How does a binder hold a patch where greasy rings sit right beside charges? That is the problem on this face of glutaredoxin, a small redox protein. The rings offer surface to bury, while the charged groups around them need partners if they are to give up their water.

Here is the target: MAKVEIYTTPFCPYCERAKALLARKGIAFEEKDAPHGSQARRDAIERSGGRTTVPQIFIDGRAVGGSDDLAALERAGKLDALLTGQSGSP

And here is our starting nanobody: EVQLVESGGGLVQPGGSLTLSCAASGSISSIDGMAWYRQAPGKKRELVAGIFRDGDKFYMDSVKGRFTISRDNAKNSVYLQMNSLRAEDTAVYYCAAGGDGDEYPKYWGQGTLVTVSS

This is the structural model for those sequences.
């Protein structure tokens, strides 16, 4: 089972979109409140390699990107394998 | 540049309905998501609902089941149907849209006032 972390803020439509996608797939995730100027925001910037916005999504510690990146993985049929810890055939 | 213009606000009795509209114009080809926020006097602005070009939508718990968001891509417009209005829904409602990956929408309308009062 993959470990999913998402950095968010209140009032963030793309954050709500990303969380809704994960919830529809039944995936537990750790939400980290990352307002501007917080340590969590600095952590998200560092872990993503310099991306300054939220949401920032990590699956098994790997940066996936934001809401659009997560949605693209789902449209491509690649998200389920990442979330189950599979990166290919069982 | 994007311009957002809200309309449809007004005075309504508790239990009533209103439809808000938000028309977008300008350099709108990059706009994916549009959302409604509201701000009551003396309170923080809060997210209400949002909709994306692919039809994904969300509602915050405070309005779920009472409000419906929809969009008309040909008119570049988003609508918020508000039913079963209550006094706590009184606020200035803002339409907002952002660039890719922005947590805080970049473009905002000037707001339309909704007053729910007997």
């Amino acid at each position: 089972m993959a470990k999913v972390e998402i950095y968010t803020t209140p009032f963030c439509p793309y954050c709500e979109r990303a969380k809704a996608l994960l919830a529809r797939k039944g995936i537990a995730f750790e939400e980290k409140d990352a307002p501007h100027g917080s340590q969590a925001r600095r952590d998200a910037i560092e872990r993503s390699g310099g991306r300054t916005t939220v949401p920032q999504i990590f699956i098994d510690g790997r940066a996936v990107g934001g809401s659009d990146d997560l949605a693209a993985l789902e449209r491509a049929g690649k998200l389920d394998a990442l979330l189950t810890g599979q990166s290919g055939s069982p | 540049e994007v311009q957002l213009v809200e309309s449809g606000g007004g005075l309504v009795q508790p239990g009533g309905s209103l439809t808000l509209s938000c028309a977008a114009s300008g350099s709108i080809s990059s706009i994916d998501g549009m959302a409604w926020y509201r701000q009551a006097p003396g309170k923080k602005r809060e997210l209400v609902a949002g909709i994306f070009r692919d039809g994904d939508k969300f509602y915050m718990d405070s309005v779920k089941g009472r409000f419906t968001i929809s969009r008309d891509n040909a008119k570049n417009s988003v609508y918020l149907q508000m039913n079963s209005l209550r006094a706590e829904d009184t606020a200035v409602y803002y339409c907002a849209a952002g660039g890719d990956g922005d947590e805080y929408p970049k473009y905002w309308g000037q707001g339309t006032l909704v007053t729910v009062s007997s």

Every structure and every shift in binding we discuss is computed, not measured. Residues are numbered sequentially along each chain, rather than by an antibody scheme.

The target presents Pro13, Tyr14, Glu16, Arg17, Arg41 and Asp68 from helices, and residues such as Phe11, His36, Thr53 and Val54 from loops. The nanobody meets this surface with its framework and its three binding loops, CDR1 to CDR3. A script makes each variant from the best design so far, which we call the parent.

## Phe58Tyr and Glu103Met

Versus the parent, the variant with Phe58Tyr and Glu103Met is predicted to bind far worse. In the parent, CDR2's Phe58 rests against the target's Pro13 and Glu16, while CDR3's Glu103 lies on target His36 and Val54 and forms a salt bridge with Arg41. Methionine cannot supply that charge. But the variant has no reliable bound structure, and we cannot divide the blame.

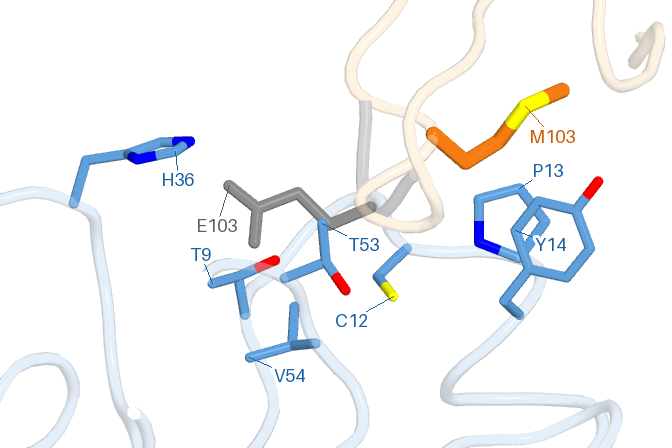
Glu103Met is shown near target His36, Thr53 and Val54, with the old side chain gray, the new one orange and target residues blue. These views use one predicted model apiece and draw its polar contacts as dashes; some don't hold up in repeat predictions, and the text doesn't count them.

## Phe52Val and Gly101Met

Think of Phe52Val with Gly101Met as a large downgrade to predicted binding. CDR2's Phe52 spans target Pro13, Tyr14 and Arg17, whereas CDR3's Gly101 only grazes Thr53 and Val54. Valine may cover too little, or methionine may crowd the loop; the modelled complex is too uncertain to say.

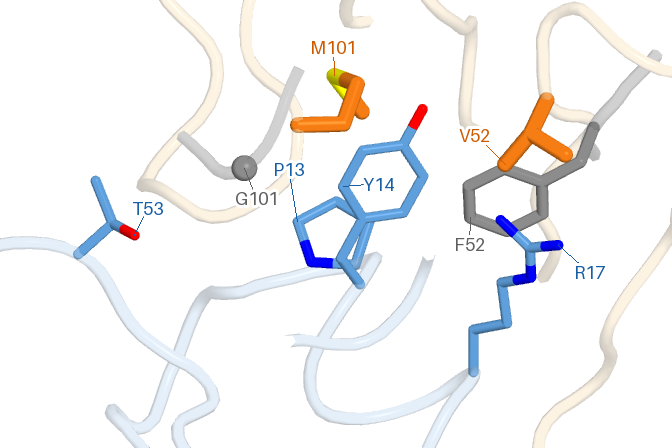
Phe52Val and Gly101Met appear with target Pro13, Tyr14, Arg17 and Thr53.

## Asp56Asn and Phe58Leu

What Asp56Asn and Phe58Leu do to predicted binding is weaken it sharply. Both sit in CDR2. One neutralizes a salt-bridge partner of target Arg17, and the other removes the flat ring lying on Pro13 and Glu16. No dependable placement emerges, so the new contacts are unknown.

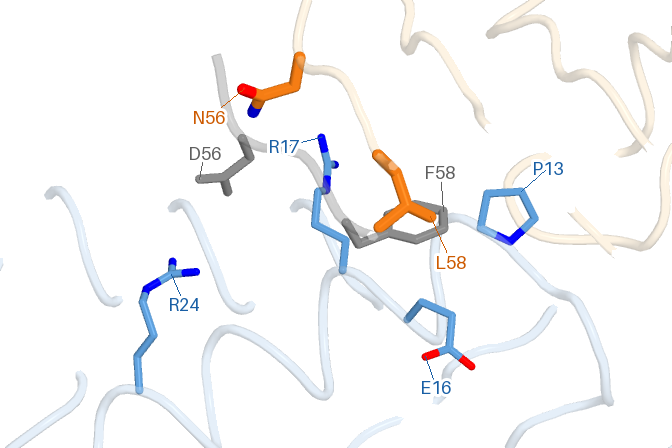
Phe58Leu and Asp56Asn appear with target Pro13, Glu16, Arg17 and Arg24.

## Asp56Asn

The binder with Asp56Asn alone is predicted to underperform the parent. Asparagine has nearly the shape of aspartate but lacks its charge, which suggests that the salt bridge to target Arg17 matters, even with the binder's Asp54 pairing there too. We have no trustworthy structure to check this against.

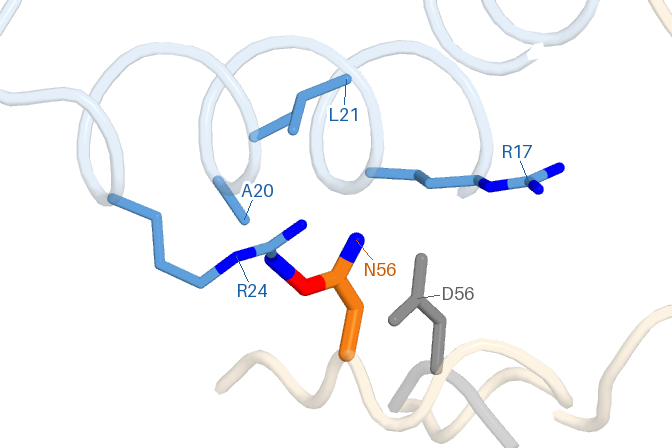
Asp56Asn is shown with target Arg17, Ala20, Leu21 and Arg24.

## Phe58Tyr

Compared with the parent, Phe58Tyr alone is expected to bind far worse. All we add is a hydroxyl, on the ring that meets target Pro13 and Glu16. Perhaps it lacks room or a hydrogen-bond partner, though the variant's position on the target is unresolved. So this change is costly even without Glu103Met.

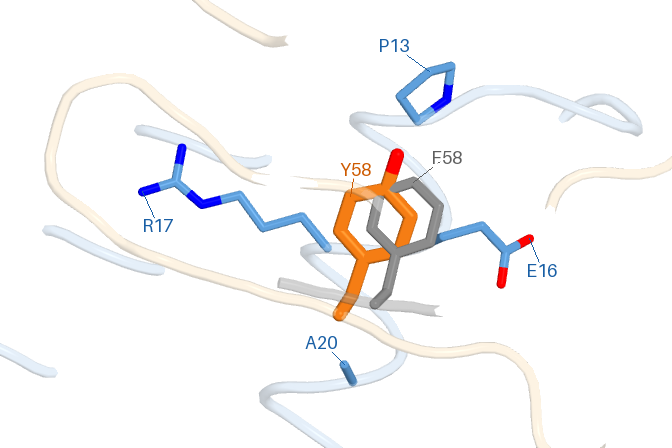
Phe58Tyr is shown with target Pro13, Glu16, Arg17 and Ala20.

## Gly33Val

Think of Gly33Val as an upgrade to predicted binding. This CDR1 glycine offers target Tyr14 a backbone hydrogen bond; valine instead sets a small greasy side chain against it, plausibly burying more of the ring.

The surroundings shift too. The binder's Tyr104 gains hydrogen bonds to target Thr9 and the Pro10 backbone, its Asp32 is no longer close to the like charge of target Asp68, and its Ala35 leaves Pro13. We carry Val33 forward.

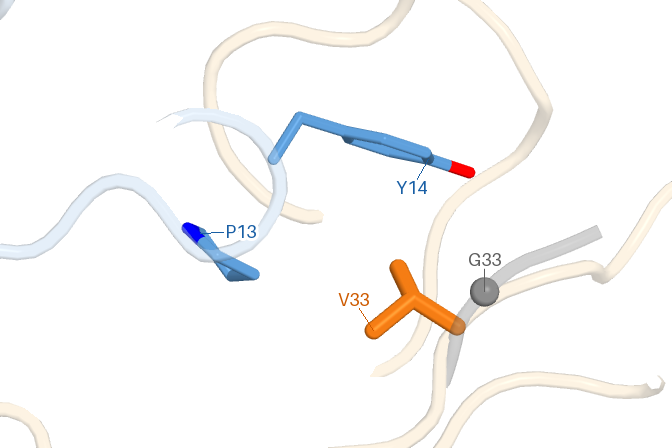
Gly33Val is shown beside target Pro13 and Tyr14.

## Tyr104Asp

What Tyr104Asp does to modelled binding is strengthen it. This CDR3 tyrosine makes those two hydrogen bonds and leans on target Thr9 and Phe11, while aspartate merely brushes His36. Why would that help?

Look at the neighbors. The binder's Glu103 gains a hydrogen bond to target His36 and contact with Thr53, and framework Tyr37 settles against target Phe11 as framework Glu46 leaves it. The smaller, charged residue may let them seat better. Asp104 joins the parent.

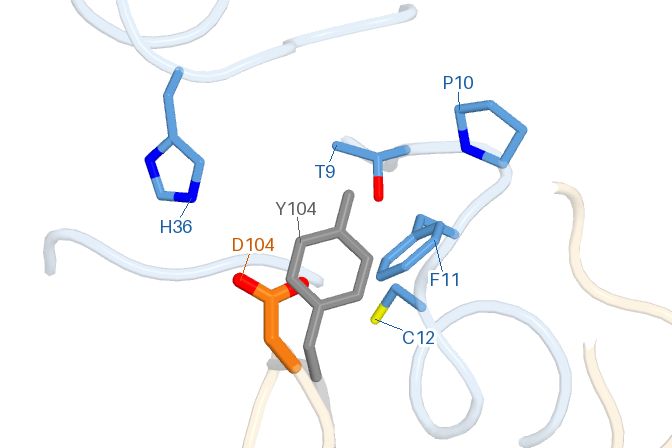
Tyr104Asp appears with target Thr9, Pro10, Phe11 and His36.

## Asp32Asn and Asp100Arg

The binder with Asp32Asn and Asp100Arg roughly matches the parent in predicted binding. In CDR1, asparagine keeps the hydrogen bond to target Tyr14. In CDR3, position 100 goes from skimming Tyr14 to a salt bridge with target Asp68. Meanwhile the binder's Val33 loses a contact with Pro13, so gains and losses may cancel. We keep the parent.

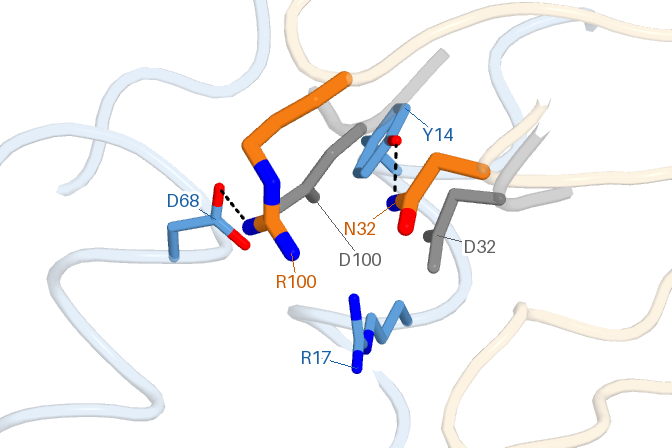
Asp32Asn and Asp100Arg appear with target Tyr14, Arg17 and Asp68.

## Gly101Ile and Pro105Lys

Versus the parent, Gly101Ile with Pro105Lys is computed to bind far worse. Isoleucine turns a glancing touch on target Tyr14 into real packing, and position 105 has no lasting contact before or after. Between them, however, the binder's Glu103 loses both its packing and its backbone hydrogen bond at target Val54. Glycine and proline strongly shape loops, so either replacement could distort CDR3.

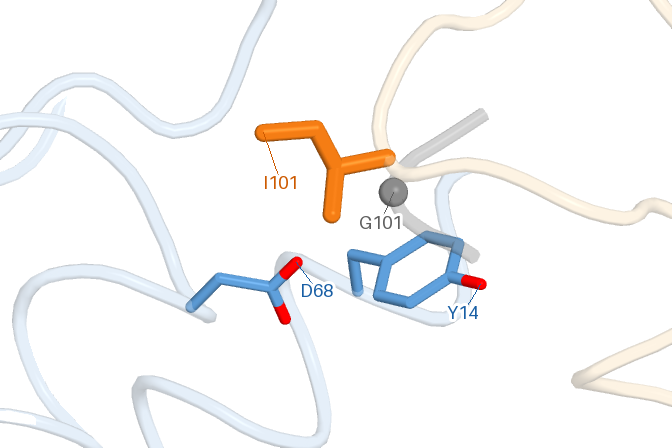
Gly101Ile is shown with target Tyr14 and Asp68.

## Glu103Asp

Think of Glu103Asp as a downgrade to predicted binding. Aspartate keeps the same target partners: the Arg41 salt bridge, hydrogen bonds to His36 and the Val54 backbone, and packing against Thr53 and Val54. The contacts therefore don't explain the result. Possibly a side chain one carbon shorter reaches them with poorer geometry.

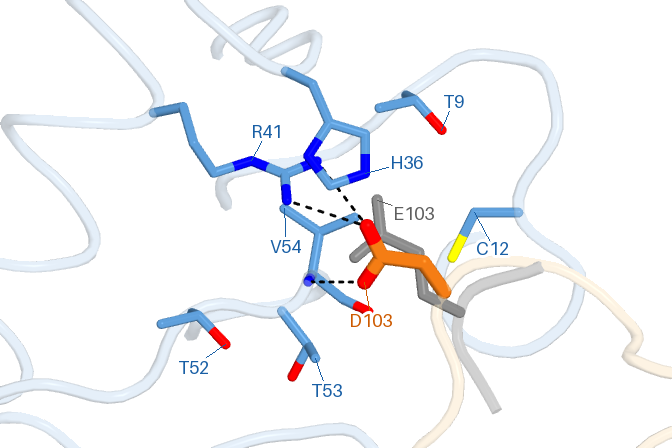
Glu103Asp appears with target His36, Arg41, Thr53 and Val54.

## Glu103His

What Glu103His does to computed binding is weaken it greatly. Where glutamate engages target His36, Arg41, Thr53 and Val54, histidine holds nothing consistently. The binder's Asp102 picks up Thr53, but its Gly99 loses a backbone hydrogen bond to target Tyr14. A mostly neutral ring seems a poor substitute for a carboxylate here.

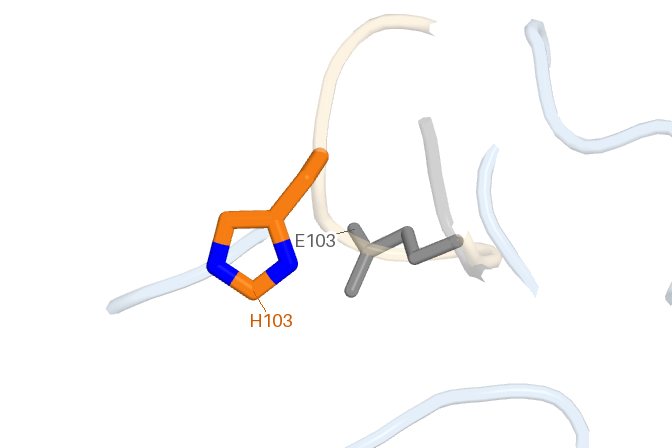
Glu103His is shown with the old binder laid onto the new pose, and no target residue near enough to draw.

## Lys57Ile and Asp104Gly

The binder with Lys57Ile and Asp104Gly is predicted to fall far short of the parent. Position 57, in CDR2, has no stable target contact either way, and glycine gives up the light touch on target His36.

Elsewhere, the binder's Val33, Leu47 and Gly99 lose contacts with target Pro13, Phe11 and Tyr14 respectively, and its Asp32 again approaches target Asp68. New contacts with Arg17 and Arg41 apparently don't compensate. A floppier CDR3 is one possible cause, but neither change is isolated.

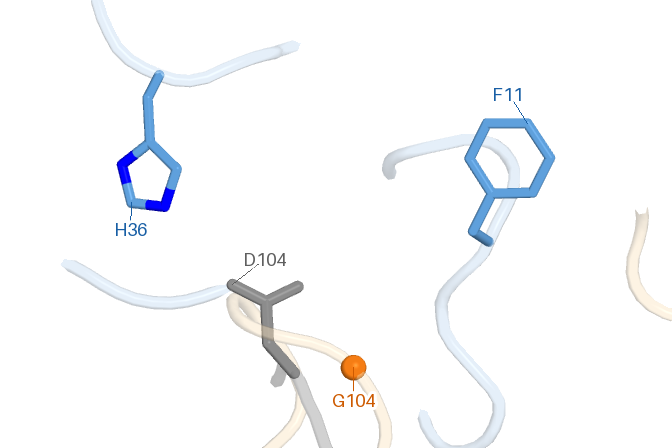
Asp104Gly is shown with target Phe11 and His36.

## Gly99Lys and Pro105Val

Against the parent, Gly99Lys with Pro105Val is expected to bind far worse. In CDR3, lysine loses glycine's backbone hydrogen bond to target Tyr14 and hardly reaches it, while valine makes a new contact with Pro13. Over in CDR2, Asp54 and Asp56 both lose their salt bridges to target Arg17, although Asp56 now rests against it. Those distant losses may explain the drop.

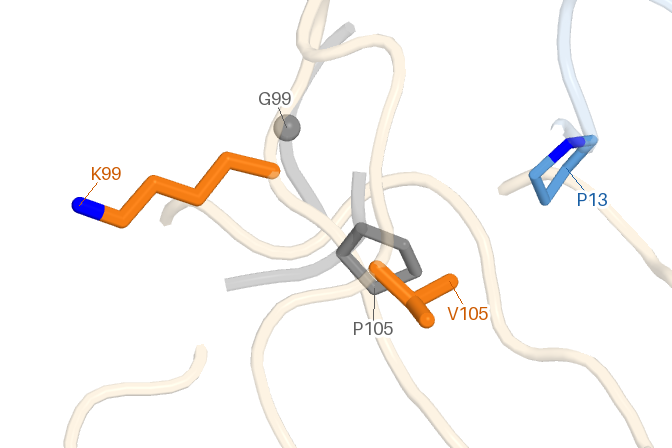
Gly99Lys and Pro105Val appear with target Pro13.

## Gly98Leu and Asp100Arg

Think of Gly98Leu with Asp100Arg as an upgrade to predicted binding. In CDR3, leucine reaches target Pro13 where glycine has no regular contact, and arginine again pairs with target Asp68. The backbone hydrogen bond to Tyr14 passes from the binder's Gly99 to Gly101.

Hydrocarbon meets a proline ring, and a positive charge meets a negative one. The earlier tie involving Arg100 hints that leucine contributes, but that variant also carries Asp32Asn, so the credit stays with the pair. Both enter the parent.

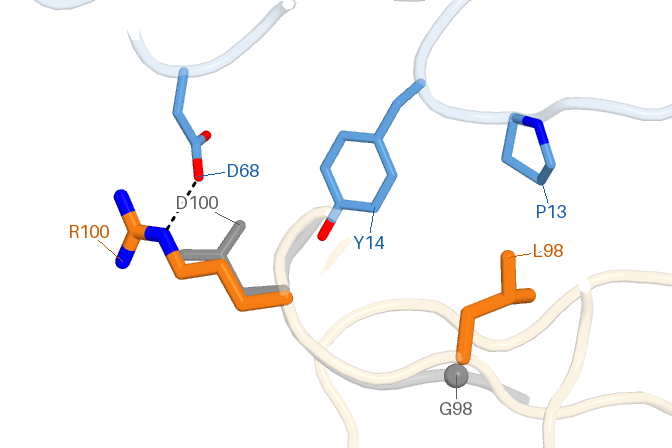
Asp100Arg and Gly98Leu appear with target Pro13, Tyr14 and Asp68.

## Glu103Ile

What Glu103Ile does to predicted binding is weaken it severely. Isoleucine's side chain can make none of glutamate's polar bonds to target His36, Arg41 and Val54, and it only skims Pro13 and Val54. The binder also loses Leu47's contact with Pro13 and the hydrogen bonds from its Gly101 to Tyr14 and its Asp104 to His36. Greasy bulk seems unable to anchor this spot.

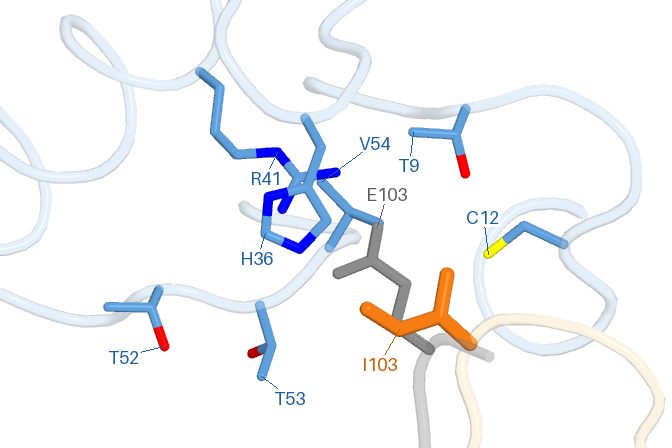
Glu103Ile is shown with target His36, Arg41, Thr53 and Val54.

## Gly101Ser

The binder with Gly101Ser is predicted to bind about as well as the parent. Serine preserves the backbone hydrogen bond to target Tyr14 and adds a hydrogen bond to Asp68. That extra bond may do little more than replace one with water. The parent stays.

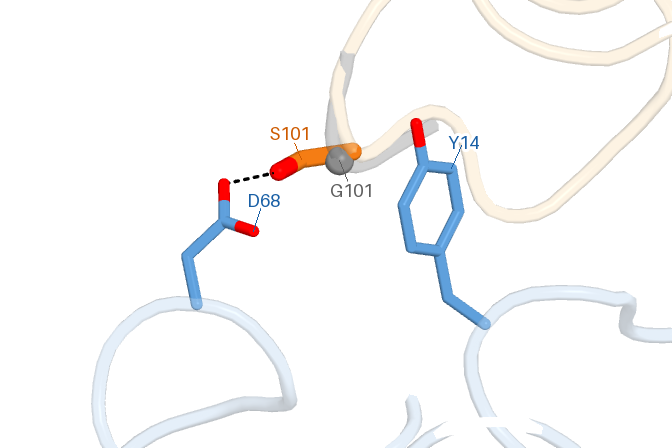
Gly101Ser appears beside target Tyr14 and Asp68.

## Phe58Arg

Versus the parent, Phe58Arg is modelled to bind worse. Arginine might seem a natural partner for target Glu16, yet it forms no salt bridge. It lies along Glu16, Arg17 and Ala20 and gives up Pro13, while framework Met60 loses its contact with Glu16. Taken with the tyrosine result, this suggests a preference for a plain nonpolar ring.

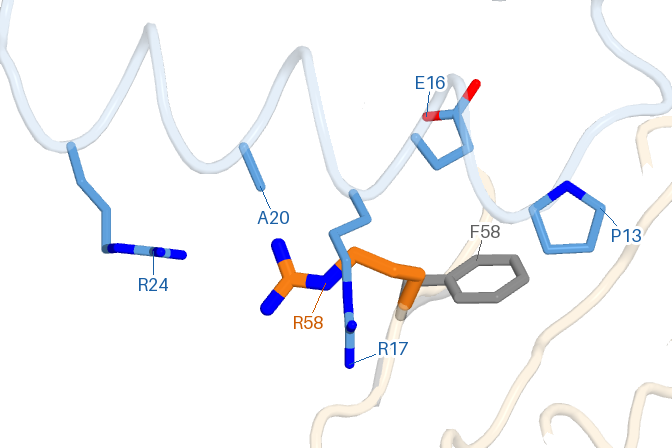
Phe58Arg is shown with target Pro13, Glu16, Arg17 and Ala20.

## What the predictions favor

The best design carries Gly33Val, Gly98Leu, Asp100Arg and Tyr104Asp, and is predicted to bind far better than the start.

Here is its sequence: EVQLVESGGGLVQPGGSLTLSCAASGSISSIDVMAWYRQAPGKKRELVAGIFRDGDKFYMDSVKGRFTISRDNAKNSVYLQMNSLRAEDTAVYYCAALGRGDEDPKYWGQGTLVTVSS

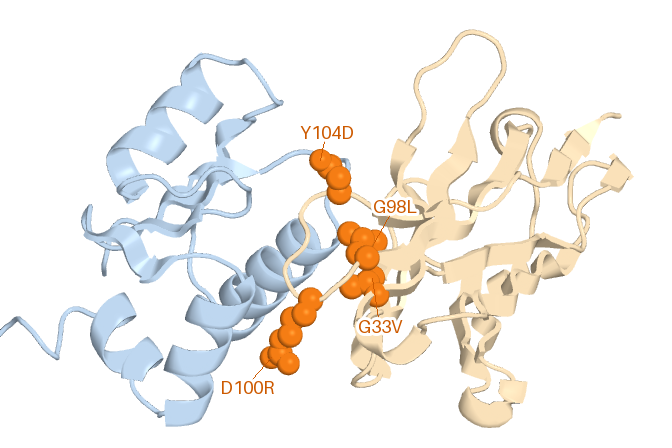
The whole final complex shows the target in pale blue and the binder in pale orange, with side chains that differ from the start as orange spheres.

So what does this target want? At the center, the predictions favor nonpolar cover for its Pro13 and Tyr14: valine at binder position 33, phenylalanines at 52 and 58, and leucine at 98. Framework Tyr37, Arg45, Leu47 and Trp108 gather around target Phe11.

Around that center, they favor matched charges. The binder's Asp54 and Asp56 pair with target Arg17, and its Arg100, which arrives together with Leu98, pairs with Asp68. At binder position 103, glutamate beats every replacement tried, apparently supplying both the charge and the reach for target His36, Arg41 and the Val54 backbone. Next door at 104, aspartate is preferred to tyrosine.

The predictions argue against neutralizing the binder's Asp56, shortening or neutralizing Glu103, and putting tyrosine or arginine at 58. They also suggest caution with bulk at 99 or 101, though that evidence comes only from paired changes. And they favor judging each new contact by what happens around it, because a variant can gain one locally while losing others across the interface.